Mutations in a minibinder against a Verrucomicrobiota ATP-binding protein

The target was an ATP-binding protein from Verrucomicrobiota, possibly a single domain of it.

Target sequence: MAATAAYTIQGTLPELSRVAALMTSFLEEQETPPAAVFAANLALEEIVTNTIKYGLFPEVHPGISITVHALADQVELVIEDEAAAFDPFAMETPDTSIPLAERQVGGLGIHLIRNMLDTFSYERSGKRNIIRLTKRFS

Starting minibinder, 80 residues: RKRKRPVWKALLKLFRAVEDGASPDEIDERSDDLQSKVSDDDEDLKDIVERLAEKVKDLPNITGDDFIEIIMEVPDLLDQ

The site combined a helical surface, including the target's Pro34, Phe38, Leu42, Leu112 and Met116 and the acidic Glu45 and Glu46, with a largely loop-like stretch from Thr96 to Gly106. The binder met it with its first and fourth helices and the loop leading into the fourth. All structures, and the effect of every mutation, were computed rather than measured. Each step was made on, and compared with, the best design so far, called the parent.

Step 1. I62K was tried, and predicted binding dropped. In the binder's loop, Ile62 had rested against the target's Leu100 and shared a backbone hydrogen bond with it. Lysine kept the bond but lost the side-chain contact, which suggests that this leucine needed a nonpolar partner. The parent was kept.

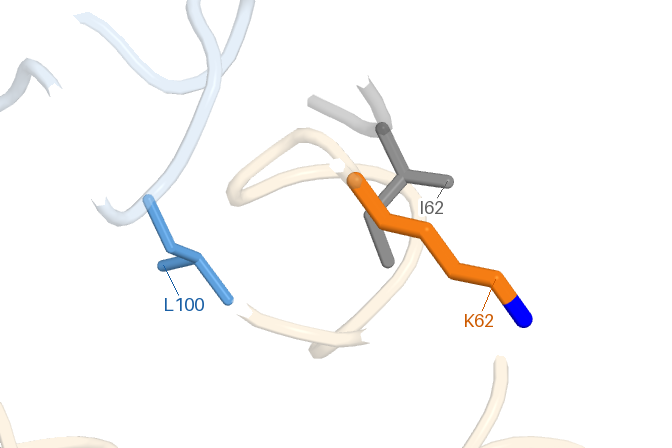
I62K beside the target's Leu100, with the old side chain in gray, the new one in orange and target residues in blue. Throughout, dashed lines are the polar contacts of just the one model drawn; some don't hold up in repeat predictions, and the text doesn't count them.

Step 2. According to the model, V18M decreased binding. Val18, in the binder's first helix, had only grazed the target's Leu100 and Arg103. The longer methionine reached Leu100, but the binder's Phe67 lost its own contact there, so the newcomer may simply have displaced a useful neighbor. Valine stayed.

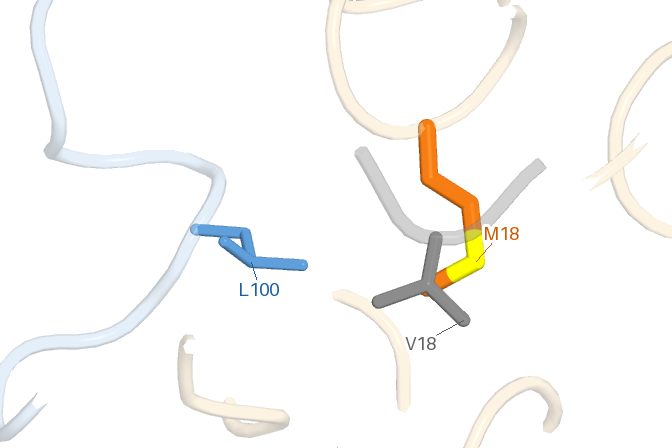
V18M with the target's Leu100.

Step 3. L78F left the parent as the better predicted binder. Leu78, late in the binder's fourth helix, lay against the target's Pro34. Phenylalanine kept that contact and added Phe38, while the binder's Arg1 lost a hydrogen bond to the target's Glu31 backbone. The contacts gave no clear reason for the decline, and the mutation was discarded.

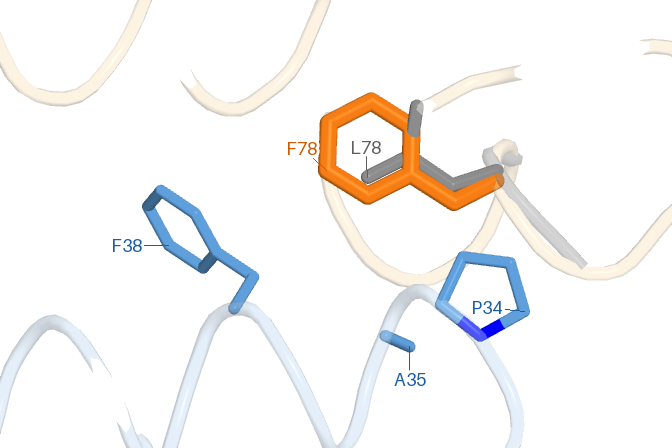
L78F near the target's Pro34, Ala35 and Phe38.

Step 4. The E19P variant probably bound far worse. The binder's Glu19 had hydrogen-bonded to the backbone of the target's Gly109, despite sitting near the like-charged Glu46. Proline made no lasting contact, and the binder's Phe15 came away from the target's Leu42. Besides removing the bond, proline may have distorted the first helix, since it lacks a backbone NH. Glutamate was retained.

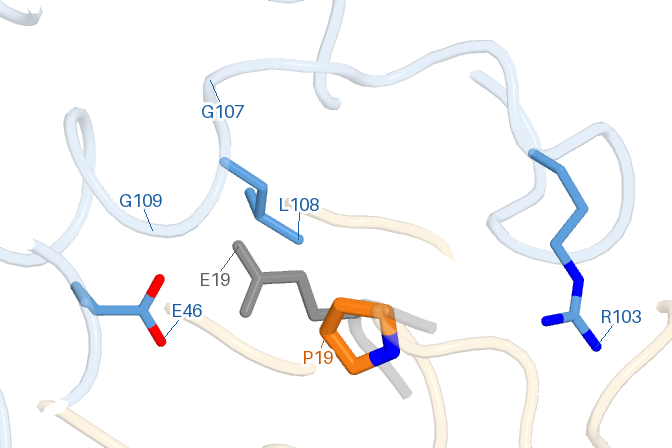
E19P with the target's Glu46, Arg103 and Gly107 to Gly109.

Step 5. With D65G, modelled binding held steady. Asp65, near the start of the binder's fourth helix, had engaged the target's Thr96 through both side chain and backbone. Glycine preserved the backbone hydrogen bond, and the binder's Thr63 formed a new one to Thr96, perhaps making up the difference. The parent remained in place.

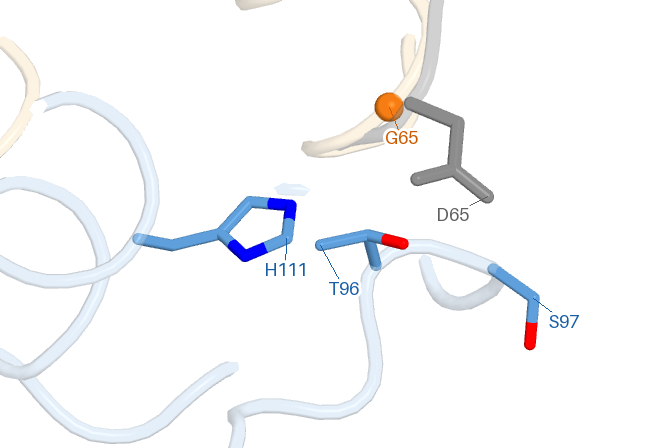
D65G near the target's Thr96, Ser97 and His111.

Step 6. The model indicated that P60S increased binding. Proline and serine alike only brushed the target's Pro99 and Ala101 from the binder's loop. The gain appeared next door, where the binder's Leu59 formed backbone hydrogen bonds with the target's Leu100 and Ala101 and settled against Ala101. Removing the rigid proline probably let the two backbones pair up. This became the parent.

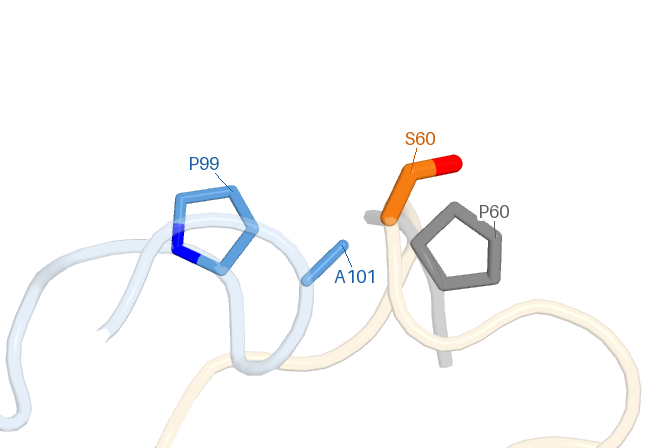
P60S beside the target's Pro99 and Ala101.

Step 7. M72F was predicted to fall short of the parent. In the binder's fourth helix, methionine and phenylalanine both lay against the target's Leu112, Asn115 and Met116, and the binder's Ile71 even gained a contact with the target's Phe38. The contacts did not explain the drop. Methionine was kept at this step.

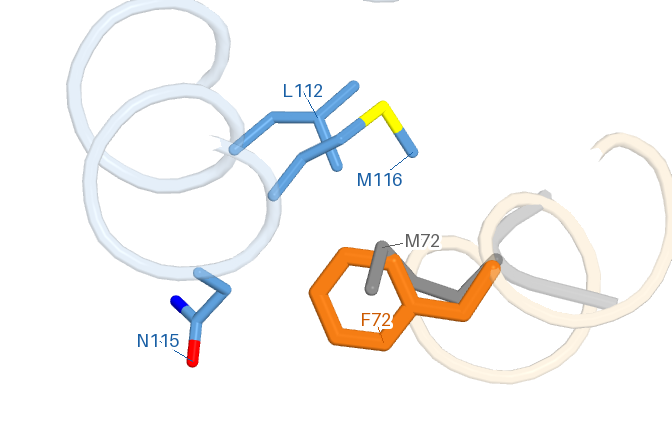
M72F against the target's Leu112, Asn115 and Met116.

Step 8. The L78N variant was expected to bind far worse. The polar asparagine lost leucine's hold on the target's Pro34. The binder's Lys4 also left Pro34, and its Asp79 lost both contact and hydrogen bond with the target's Ala35. Leucine therefore seemed to secure this whole edge of the interface, and it stayed.

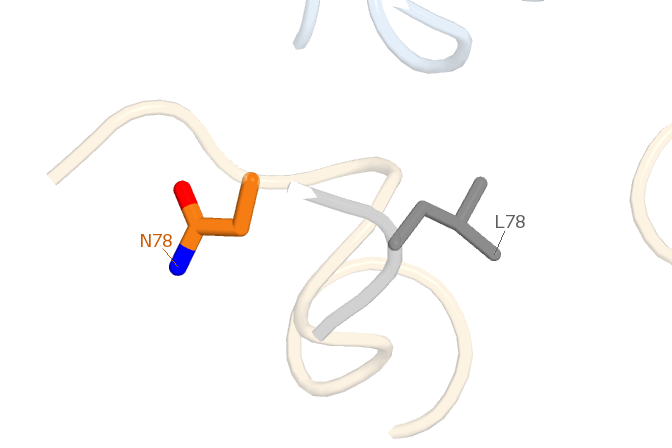
L78N, with the old binder laid onto the new pose and no target residue close enough to be drawn.

Step 9. I68Y was tried, and computed binding fell. Ile68, in the binder's fourth helix, had nestled among the target's Leu108, His111, Leu112 and Asn115. Tyrosine gave up Asn115, reached Thr96 and hydrogen-bonded to the Leu108 backbone. Burying its hydroxyl may have cost more than the bond returned, though the contacts could not settle that. The parent stood.

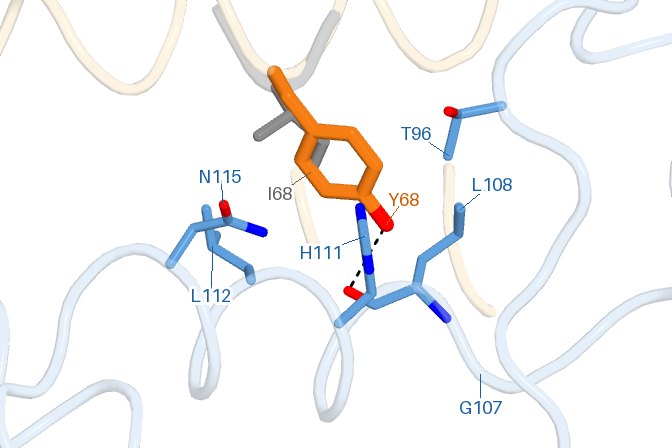
I68Y among the target's Thr96, Leu108, His111, Leu112 and Asn115.

Step 10. In the model, F15A decreased binding. From the binder's first helix, the Phe15 ring had spanned the target's Leu42, Leu108, Gly109 and Leu112. Alanine reached none of them, and the binder's Glu19 lost its hydrogen bond to Gly109. The small side chain probably left a hydrophobic patch uncovered, and it was not adopted.

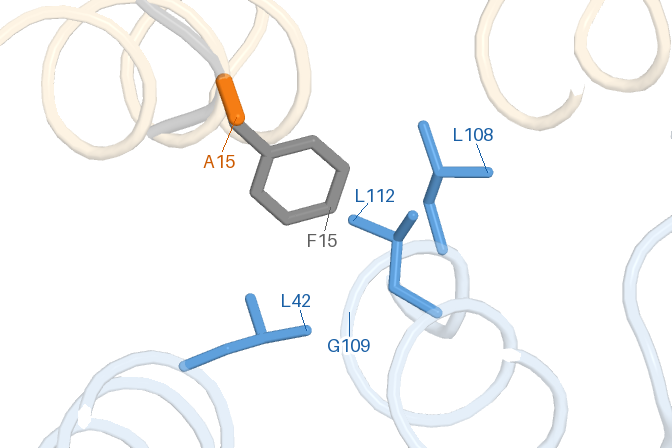
F15A facing the target's Leu42, Leu108, Gly109 and Leu112.

Step 11. R16L outperformed the parent as a predicted binder. Arg16, in the binder's first helix, had formed salt bridges with the target's Glu45 and Glu46. Leucine gave up both but still leaned on Glu45, and the binder's Ile71 gained contact with the target's Phe38. The salt bridges may have been worth little after the cost of shedding water, but the contacts alone did not account for the gain. R16L was carried forward.

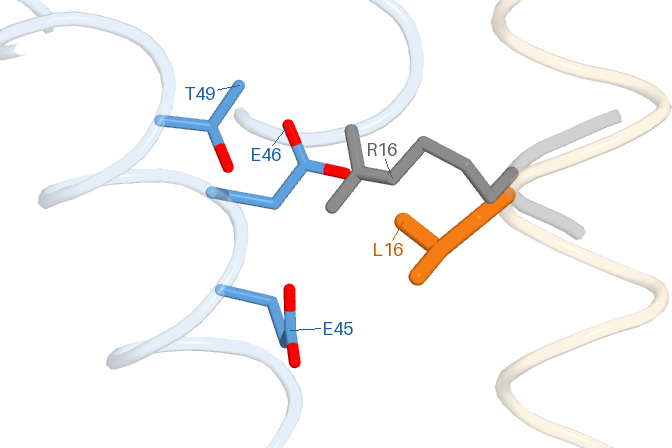
R16L near the target's Glu45, Glu46 and Thr49.

Step 12. The R3K+L12H+D76N variant probably bound far worse. Binder position 3 made no stable contact with either residue, and position 76 only skimmed the target's Ala35. In the first helix, His12 kept leucine's contacts with the target's Phe38, Asn41 and Leu42 and added Glu45. A polar ring on this largely nonpolar surface was the likeliest cause, although it was not tested alone. All three were dropped.

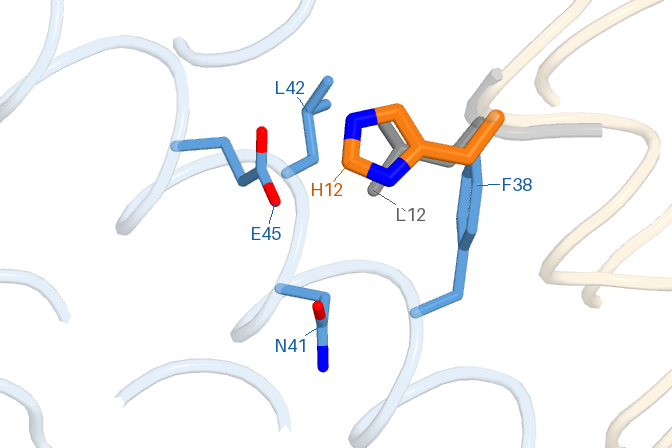
L12H against the target's Phe38, Asn41, Leu42 and Glu45.

Step 13. With R51E+M72F+P75L, predicted binding rose. Binder position 51, in the third helix, stayed clear of the target. In the fourth helix, Phe72 added the target's Leu112 to the Asn115 and Met116 that methionine touched in this parent, and Leu75 added Met116 to proline's Ala35 and Phe38. The binder's Phe67 and Ile68 lost the target's Leu108, and Ile68 also lost His111.  Replacing proline may have regularized the helix, but no mutation could be credited singly, and M72F alone had fared worse on an earlier parent. The combination became the parent.

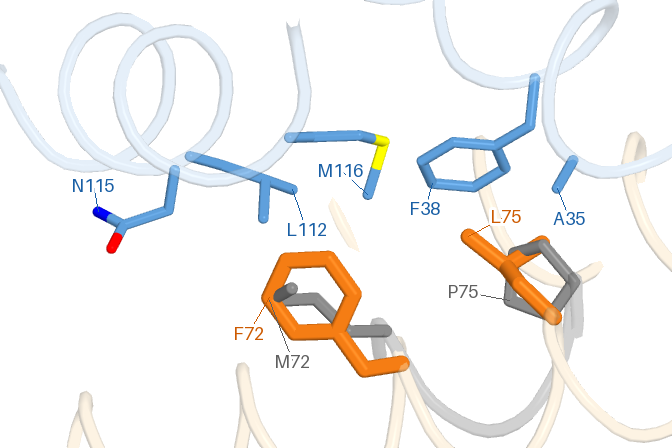
P75L and M72F with the target's Ala35, Phe38, Leu112, Asn115 and Met116.

Step 14. According to the model, F67L+I68F+F72K left binding about the same. Along the binder's fourth helix, Leu67 kept the contact with the target's Leu100. Phe68 spread from the target's Leu112 to Thr96, Leu108, His111 and Asn115, whereas Lys72 let go of Leu112 and Met116, touching only Asn115. The binder's Gly64 also lost a backbone bond to the target's Ile98. Gains and losses may have cancelled, and the parent was kept.

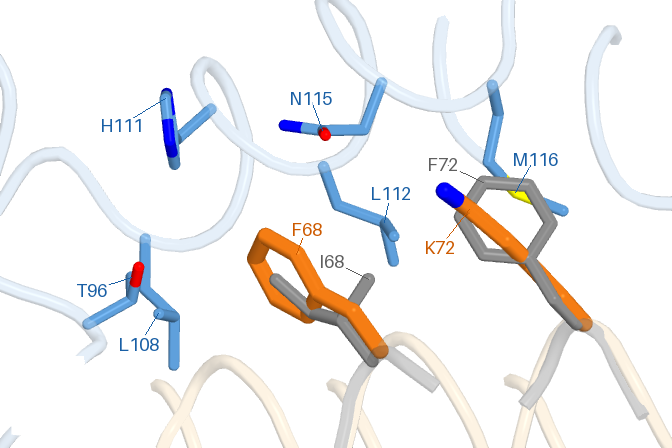
I68F and F72K with the target's Thr96, Leu108, His111, Leu112, Asn115 and Met116.

Step 15. S60I roughly matched the parent in predicted binding. Isoleucine lay against the target's Pro99, Ala101 and Glu102, where serine had hardly made contact. That this bought nothing fitted the idea that backbone freedom mattered more than side-chain packing at this binder loop position. Serine stayed.

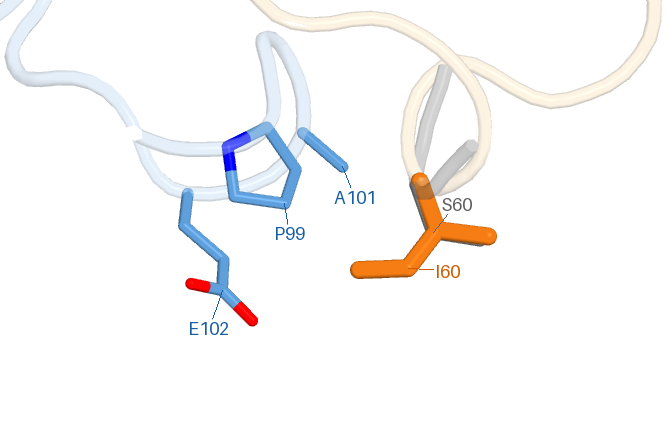
S60I beside the target's Pro99, Ala101 and Glu102.

Step 16. The L11P+E19D+S60Y variant was expected to bind far worse. In the binder's first helix, Pro11 all but lost leucine's contact with the target's Phe38, and Trp8 lost it too. The binder's Asp19 gained a salt bridge with the target's Arg103 and bonds to the Gly106 and Leu108 backbone, while its Tyr60 met the target's Ala101 and Glu102. Helix disruption by proline plausibly outweighed these additions, though the effects could not be separated. None was kept.

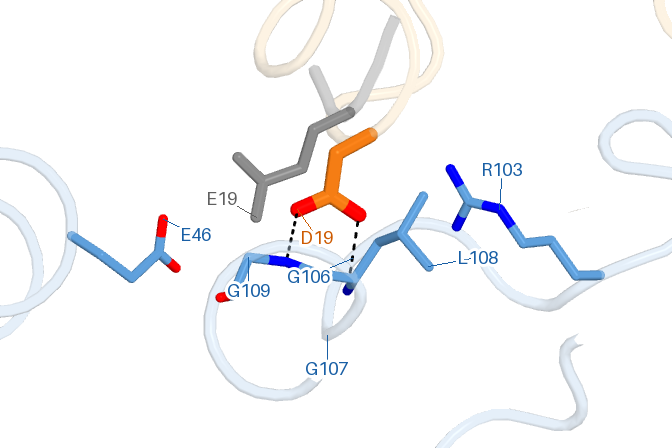
E19D with the target's Glu46, Arg103 and Gly106 to Gly109.

Step 17. L11A+L59H+L75I was tried, and modelled binding dropped. The binder's Ala11 scarcely reached the target's Phe38. Its His59 still touched the target's Ala101 but lost Leu100 and the backbone hydrogen bonds to both residues. Ile75 kept the same partners as leucine. The losses at 11 and 59 were the likelier causes, though neither was isolated, and the parent stood.

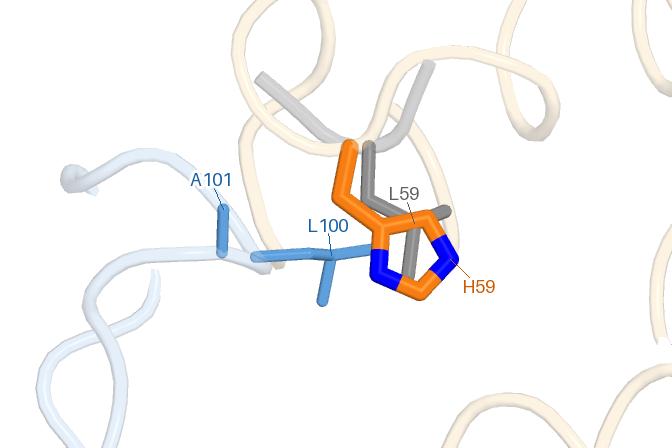
L59H beside the target's Leu100 and Ala101.

The best design overall came from step 13 and carried R16L+R51E+P60S+M72F+P75L. It was predicted to bind far better than the start, with a confidently modelled interface.

Final sequence: RKRKRPVWKALLKLFLAVEDGASPDEIDERSDDLQSKVSDDDEDLKDIVEELAEKVKDLSNITGDDFIEIIFEVLDLLDQ

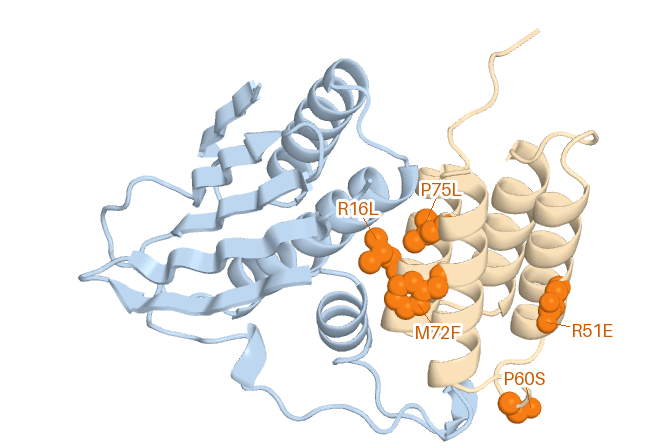
The whole final complex, with the target in pale blue, the binder in pale orange and side chains that differ from the start as orange spheres.

The predictions favored a broad nonpolar face over the target's helices. The binder's Trp8, Leu11, Leu12 and Ile71 surrounded the target's Phe38, and a large ring at binder position 15 covered the target's Leu42, Leu108 and Leu112. The binder's Phe72 and Leu75, favored only as part of a combination, met the target's Met116, while leucine suited binder position 78 best, against the target's Pro34. Leucine at binder position 16 was preferred to arginine despite the acids opposite, and glutamate at 19 supplied a hydrogen bond to the target's Gly109.

Along the target's Thr96 to Ala101, the predictions favored backbone pairing through binder positions 59, 62, 64 and 65, with aliphatic side chains at 59 and 62 and serine or isoleucine rather than proline at 60. They disfavored proline in the first helix, a small residue at 15, lysine at 62, asparagine at 78 and, less certainly, histidine at 12 or 59. Larger side chains tried singly at 18, 68 and 78 also lowered predicted binding, even though each reached a new part of the target.